Mutations in a nanobody designed against a bacterial DUF559 domain-containing protein

The starting design was a 122-residue nanobody (VHH) that sat against a helix near the N terminus of its target, a bacterial DUF559 domain-containing protein, with CDR3 reaching across to a strand and another helix. All structures and binding outcomes were estimated by computation, and none was measured.

Target sequence: MSLSQSKKLRFIAKELCRELRKNSTHSERILWEIVRNRKLNGFKINRQFPIFYDLNGVENFFIADFYCHQKKLVIEIDGGYHQRQIDYDKIRTEIINSLGIKVIRFKNEEIENNLKDVLNKIKNELQYT

Starting nanobody sequence: QWQLVESGGGLVQAGGSLRLSCTASGFTVRIVLMGWYRQTAGNEREWVAFIARSGNTGYADSVKGRFTISRDNAKNTVYLQMNSLKPEDTAVYYCATEVIDSERFPDIREYWGQGTPVTVSS

Predicted complex (target, then binder):
Amino acid sequence: MSLSQSKKLRFIAKELCRELRKNSTHSERILWEIVRNRKLNGFKINRQFPIFYDLNGVENFFIADFYCHQKKLVIEIDGGYHQRQIDYDKIRTEIINSLGIKVIRFKNEEIENNLKDVLNKIKNELQYT
Amino acid sequence: QWQLVESGGGLVQAGGSLRLSCTASGFTVRIVLMGWYRQTAGNEREWVAFIARSGNTGYADSVKGRFTISRDNAKNTVYLQMNSLKPEDTAVYYCATEVIDSERFPDIREYWGQGTPVTVSS
Repeated sequence: MSLSQSKKLRFIAKELCRELRKNSTHSERILWEIVRNRKLNGFKINRQFPIFYDLNGVENFFIADFYCHQKKLVIEIDGGYHQRQIDYDKIRTEIINSLGIKVIRFKNEEIENNLKDVLNKIKNELQYT
Repeated sequence: QWQLVESGGGLVQAGGSLRLSCTASGFTVRIVLMGWYRQTAGNEREWVAFIARSGNTGYADSVKGRFTISRDNAKNTVYLQMNSLKPEDTAVYYCATEVIDSERFPDIREYWGQGTPVTVSS
């Protein structure tokens, strides 16, 4: 991929992340208020964060709902993403795993109704590699 | 089924102006950017200018301050106003769209128009 194409890709990623942050779901806002500003045990957790990868010389990205780079941990809220379907197939899962990134997933209902357990699971992942 | 309709190319004297337009229609997937590339013989296509749905723009350094991209959201049409043209701007200009199938794990695909030649004479 040329330098010009890499700049374009990053422009697209930035625009999409801005849109996703602007149109946050209720569950995303609940979790964000708890994890932002290093409030969850001092870890830096970003929301709607682009993770770039190169596959056979072709650069691309995915957008994590929440991401802790220090622990290479992605936290996804299933059914809570921004009115868009995400087509998770085997190839996409293999790409995330090939980057050494672990994914944990929660339903909207778990975040809204069982937040203490959600946070305990997240803390476990952040404290144990 | 999809179409990219370009217009506005031609021959112009150095220091002159041209306005290119491009309309996208028939796309069944989400368009995230529209804009322009250009290509000279024997070289890769280079991006020139893009506009996102938000209205945010990006320009190649070689055209900043001279070219302006704008969008008519209702018509899915972008315009490239090219001012203070130089012989180095001579190229085939291609309309391009960037489309995605999802926001969180996008597979970004590019679609191209046929190209419109622009010649800037000394």

Residues are numbered sequentially along each chain, with no antibody scheme applied. Along the first helix, target Lys8 formed salt bridges with binder Glu98 and Glu110, target Glu15 accepted hydrogen bonds from binder Ser54 and Asn56, and target Glu19 paired with binder Arg30 and Arg53. Binder Leu33, Ala52, Ile100 and Ile108 covered a hydrophobic stripe formed by target Phe11, Ile12 and Leu16. In CDR3, Arg104, Phe105 and Pro106 lay along the target strand running from Phe61 to Ile63.

The first candidate carried p.Arg104Val in CDR3. Arg104 had formed a salt bridge with target Asp65 and a backbone-to-backbone hydrogen bond with target Ile63. Predicted binding was weaker than for the starting design, which remained the working design, the best so far. The variant could not be placed reliably, but valine has no charge to offer Asp65, a plausible reason for the loss.

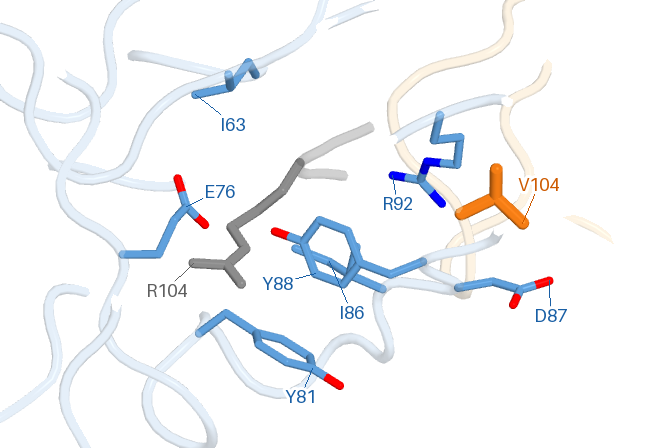
The p.Arg104Val variant laid onto the earlier pose, with the old side chain gray, the new one orange, and target residues including Ile63 and Arg92 blue. These views use one predicted model apiece and draw its polar contacts as dashes; the text goes by what most predictions agree on, which may be fewer bonds.

In CDR2, p.Ser54His and p.Asn56Tyr together replaced the two residues hydrogen-bonded to target Glu15. This candidate ranked far lower, and its position on the target was uncertain. Two rings may have been unable to reproduce the bonds made by small polar groups, although their effects could not be separated.

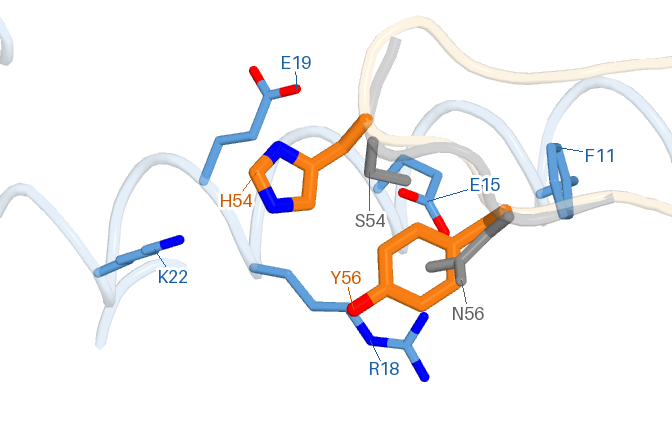
Mutations p.Ser54His and p.Asn56Tyr overlaid on the earlier pose, with target Phe11, Glu15 and Arg18.

Another candidate combined p.Phe105Tyr with p.Pro106Asp. Phe105 had rested against target Phe62, Arg92 and Ile95, and Pro106 against target Phe61. Predicted binding was greatly reduced. No dependable complex emerged, but both mutations added polarity at a largely hydrophobic surface, where burying a hydroxyl or a carboxylate would probably be costly.

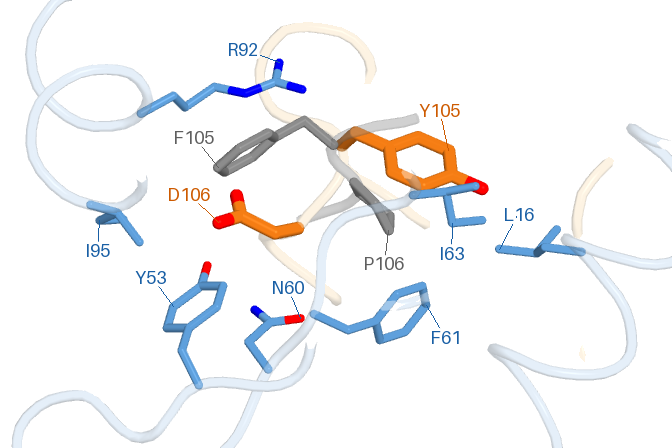
Mutations p.Phe105Tyr and p.Pro106Asp overlaid on the earlier pose, with target Phe61, Arg92 and Ile95.

Mutations p.Ser102Asp and p.Glu103Leu altered the same loop. Ser102 had only grazed target Gln85, while Glu103 had touched target Leu20 with its negative charge close to target Glu19. The pair came out ahead in the prediction and entered the working design. Asp102 lay against target Tyr88, Leu103 kept the Leu20 contact, and binder Phe105 gained target Ile91. Leucine probably relieved the repulsion while suiting its hydrophobic neighbor, though either mutation could have contributed.

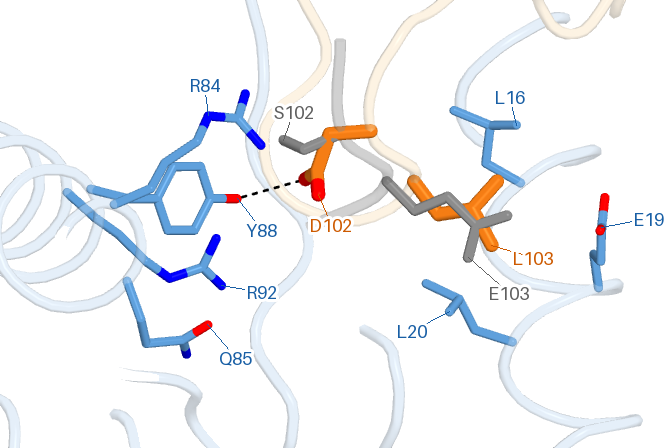
Mutations p.Ser102Asp and p.Glu103Leu beside target Glu19, Leu20, Gln85 and Tyr88.

Two tryptophans were introduced next, by p.Thr57Trp and p.Pro106Trp. Thr57 had made marginal contact with target Phe11, and Pro106 had sat on target Phe61. The combination was computed to be highly unfavorable and gave no trustworthy binding geometry. A bulky indole may not have fitted the space held by proline, but a cost at position 57 could not be excluded.

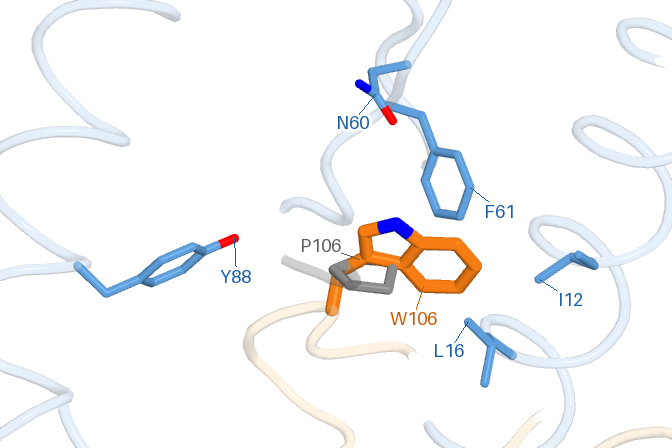
Mutation p.Pro106Trp with target Leu16, Asn60 and Phe61.

The single mutation p.Phe105Trp enlarged a ring that, in the working design, touched target Tyr53, Phe62, Tyr88, Ile91 and Ile95. Predicted binding was stronger, and the mutation was kept. Trp105 retained Tyr53, Phe62 and Ile95 and exchanged the other two for target Arg92 and Ile96. The indole probably filled this site between strands and helix more fully, outweighing the loss of binder Asp102's contact with Tyr88 and of a backbone hydrogen bond from binder Arg104 to Arg92.

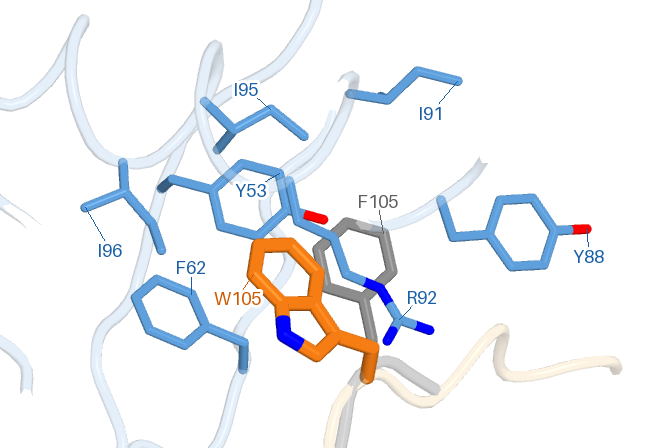
Mutation p.Phe105Trp among target Tyr53, Phe62, Arg92, Ile95 and Ile96.

Mutations p.Ser54Arg and p.Pro106Asp replaced the serine bonded to target Glu15 and the proline that now rested on target Leu16 and Phe61. The candidate fell far behind in the prediction, with no reliable placement. As in the earlier Asp106 candidate, a charge facing hydrophobic residues was a likely liability, though arginine may have added its own.

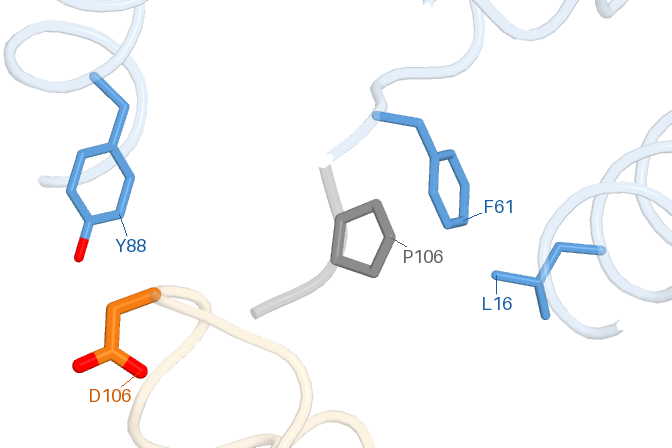
Mutation p.Pro106Asp overlaid on the earlier pose, with target Leu16, Phe61 and Tyr88.

Binder Asn56, hydrogen-bonded to target Glu15, was then changed alone by p.Asn56Arg. Predicted binding was essentially unchanged, and asparagine stayed. Arg56 stretched over target Phe11, Glu15 and Arg18 and formed a salt bridge with Glu15, but repulsion from Arg18 may have cancelled the benefit.

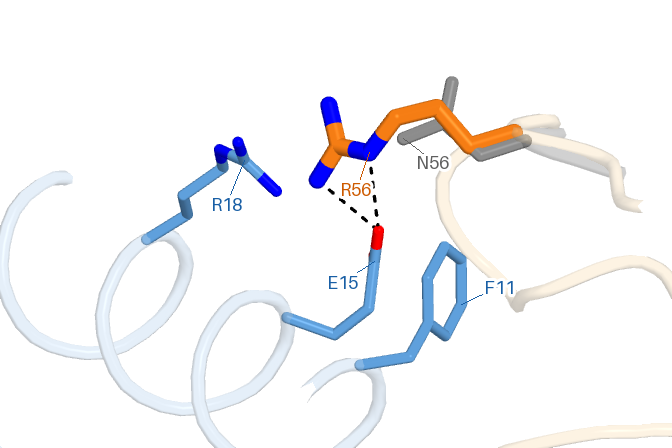
Mutation p.Asn56Arg beside target Phe11, Glu15 and Arg18.

Mutations p.Glu98Asp and p.Glu110Thr shortened both residues salt-bridged to target Lys8, of which Glu98 also touched target Ile12. This candidate ranked higher and became the working design. Asp98 preserved the salt bridge and the packing, while Thr110 hydrogen-bonded to Lys8. One carboxylate and a neutral partner may have sufficed for a single lysine, but the contacts did not clearly explain the gain or assign it to either mutation.

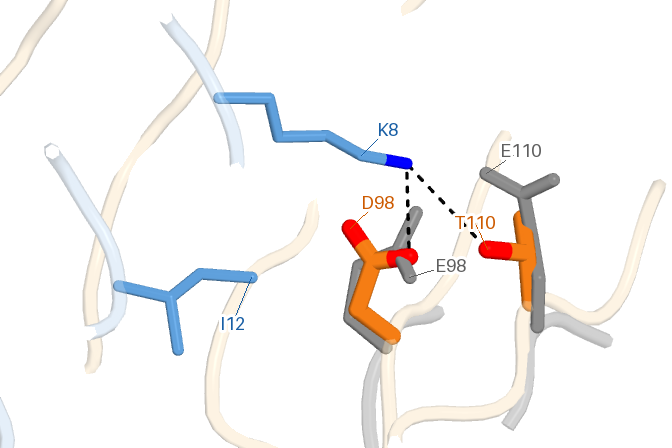
Mutations p.Glu98Asp and p.Glu110Thr with target Lys8 and Ile12.

Next, p.Pro106Tyr was tested alone. Proline had contacted target Leu16 and Phe61, with a backbone hydrogen bond to target Asn60. Predicted binding was much weaker. Tyr106 merely brushed Asn60 and Phe61, and the nanobody shifted. Binder Leu103 and Arg104 both left target Leu20, and Arg104 lost a salt bridge to target Glu28 while gaining contact with target Tyr88. The compact, rigid proline apparently helped seat the surrounding loop.

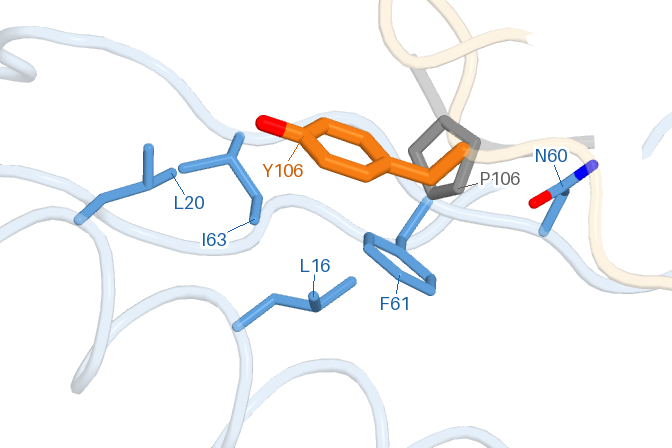
Mutation p.Pro106Tyr with target Leu16, Leu20, Asn60 and Phe61.

Two starting residues were restored by p.Leu103Glu and p.Trp105Phe. Leu103 had touched target Leu20, and Trp105 had occupied the site lined by target Tyr53, Phe62, Arg92, Ile95 and Ile96. The double reversion ranked lower. Glu103 again approached the like charge of target Glu19, Phe105 reached target Tyr88 but not Ile96, and binder Pro106 lost its links to target Leu16 and Asn60. Both repulsion and altered packing may have contributed.

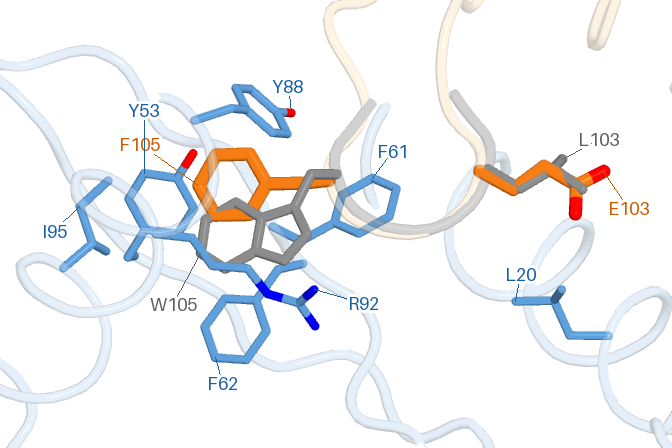
Mutations p.Leu103Glu and p.Trp105Phe with target Leu20, Tyr53, Phe62 and Tyr88.

The following candidate paired p.Ser54Lys with p.Thr110Ser, at residues hydrogen-bonded to target Glu15 and Lys8, respectively. Predicted binding was reduced. Ser110 maintained its bond, whereas Lys54 gave up Glu15 and brought a positive charge near target Lys22. That made position 54 the likelier cause, although it was not tested alone.

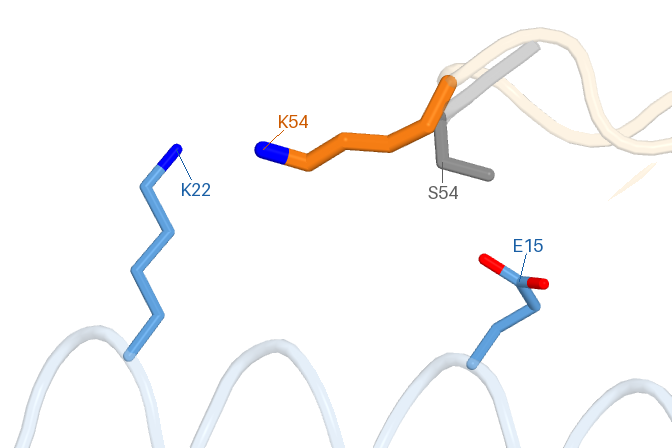
Mutation p.Ser54Lys with target Glu15 and Lys22.

In CDR1, p.Val29Leu lengthened a residue that had no consistent contact with the target. The candidate ranked about level with the working design and was not adopted. Leucine likewise stayed off the target, which presumably explained the indifference.

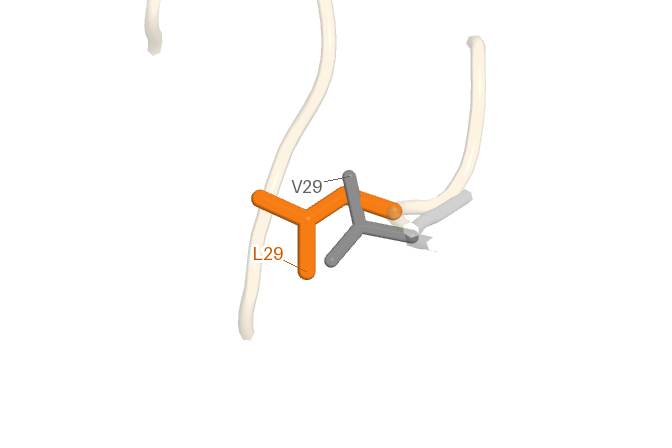
Mutation p.Val29Leu, with no target residue near enough to be drawn.

Mutations p.Asp102Asn and p.Trp105Phe were then combined. Asp102 by now only skimmed target His82, while Trp105 spanned the site from target Tyr53 to Ile96. The pair was computed to be unfavorable. Asn102 met target Tyr88 and binder Arg104 regained its backbone bond to target Arg92, but Phe105 touched target Ile91 in place of Ile96. The added contacts apparently did not compensate for the smaller ring.

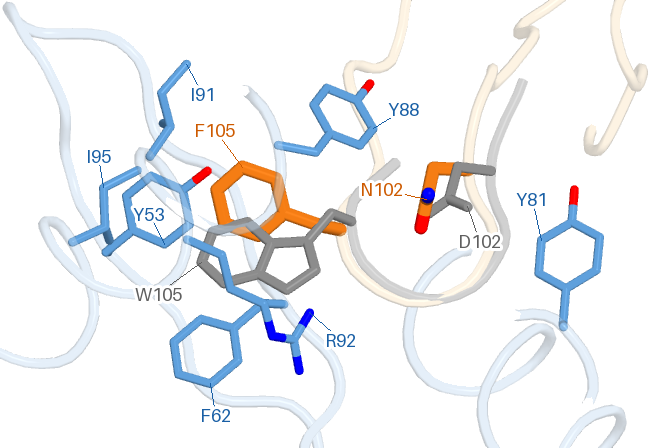
Mutations p.Asp102Asn and p.Trp105Phe with target Phe62, Tyr88, Ile91 and Arg92.

Another candidate carried p.Arg53Leu and p.Pro106Ile. Binder Arg53 no longer engaged the target steadily, whereas Pro106 contacted target Leu16, Asn60 and Phe61. The pair came out far behind in the prediction. Leu53 made no lasting contact, and Ile106 kept Asn60 and Phe61 but lost Leu16. Binder Leu103 moved from target Leu20 to Leu16, and binder Arg104 traded target Leu20 and Glu28 for Glu76 and Arg92. This rearrangement suggested that hydrophobicity could not replace proline's shape, though the mutations were not separated.

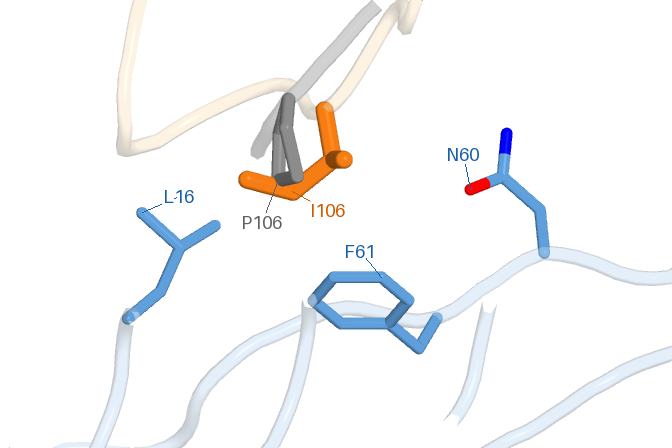
Mutation p.Pro106Ile beside target Leu16, Asn60 and Phe61.

On its own, p.Trp105Phe removed the indole from target Tyr53, Phe62, Arg92, Ile95 and Ile96. Predicted binding was weaker. Phe105 kept all but Ile96 and added target Tyr88 and Ile91, and the loop gained hydrogen bonds to Tyr88 and Arg92, while binder Pro106 lost target Leu16. Reaching Ile96 and keeping proline seated seemed to matter more than having additional partners.

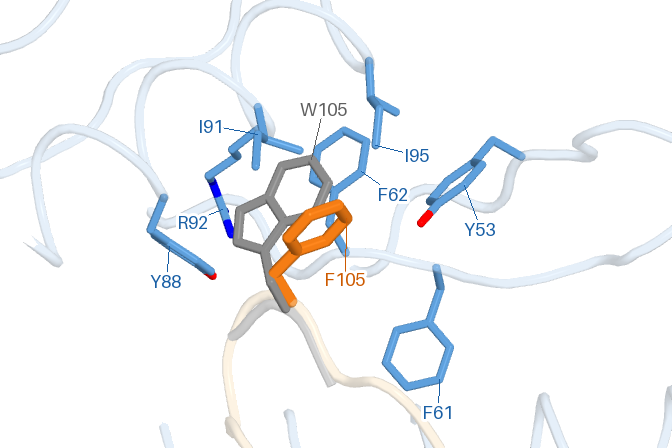
Mutation p.Trp105Phe among target Tyr53, Phe62, Tyr88, Ile91 and Ile95.

Mutation p.Val32Trp enlarged a CDR1 residue that had leaned on target Ile12. Predicted binding was about the same, so valine was retained. Trp32 lay on target Leu16 and Glu19 instead, and binder Asp98 lost its packing against target Lys8, in what appeared to be an even exchange.

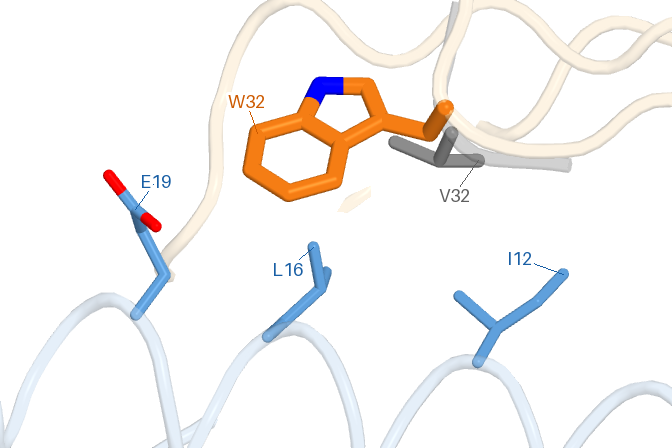
Mutation p.Val32Trp with target Ile12, Leu16 and Glu19.

Mutations p.Gly58Ile and p.Trp105Phe changed a CDR2 glycine with no stable target contact and the tryptophan that reached target Ile96. The candidate ranked lower. Ile58 met target Lys7 and Phe11, binder Trp47 engaged target Ser4 and Lys8, and binder Asp61 paired with Lys7. However, Phe105 again exchanged Ile96 for target Tyr88 and Ile91, and binder Val32, Asp98 and Pro106 each lost an interaction. Any benefit from the new contacts was probably too small to offset losing tryptophan.

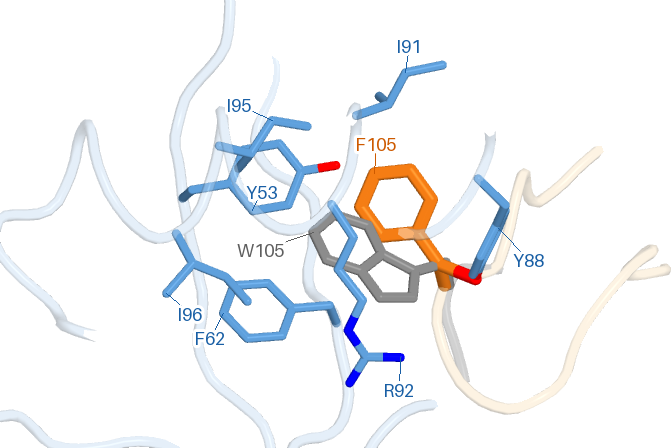
Mutation p.Trp105Phe with target Tyr53, Phe62, Tyr88, Ile91 and Ile96.

The best design overall therefore carried p.Glu98Asp, p.Ser102Asp, p.Glu103Leu, p.Phe105Trp and p.Glu110Thr, all in CDR3. It ranked far higher than the starting design, and its interface was predicted with confidence.

Final nanobody sequence: QWQLVESGGGLVQAGGSLRLSCTASGFTVRIVLMGWYRQTAGNEREWVAFIARSGNTGYADSVKGRFTISRDNAKNTVYLQMNSLKPEDTAVYYCATDVIDDLRWPDIRTYWGQGTPVTVSS

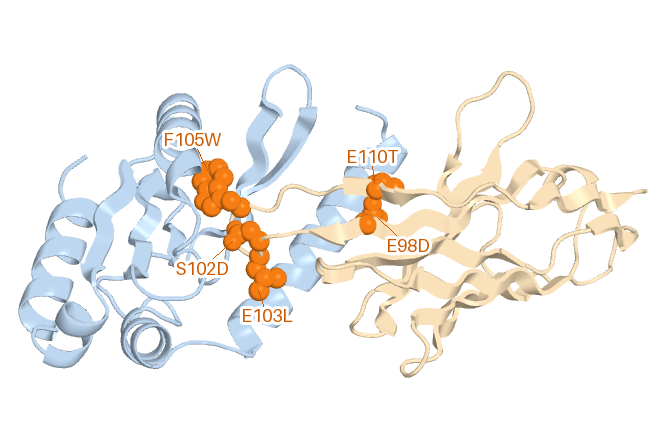
The whole final complex, with the target pale blue, the binder pale orange and side chains that differ from the start as orange spheres.

Taken together, the predictions favored a binder anchored by positions 103 to 106. They preferred tryptophan to phenylalanine at 105, in the site bounded by target Tyr53, Phe62, Arg92, Ile95 and Ile96. At 106 they favored proline against target Leu16 and Phe61, and every candidate that replaced it ranked far lower, although only tyrosine was tested alone. Arginine was preferred to valine at 104, where it finally paired with target Glu28 and Asp65 and hydrogen-bonded to target Gln48 and Ile63. At 103, a hydrophobic residue on target Leu20 appeared better than an acid near target Glu19, on the evidence of paired mutations.

Along the target helix, the favored design met Lys8 with binder Asp98 and Thr110, Glu15 with the small polar binder residues Ser54 and Asn56, and Glu19 with binder Arg30, while nonpolar side chains covered the hydrophobic stripe. Enlarging binder position 29 or 32, or placing arginine at 56, brought no predicted gain. The predictions argued against replacing the proline, shrinking the tryptophan or removing the arginine in the CDR3 anchor and, less certainly, against bulky or positive side chains at binder position 54.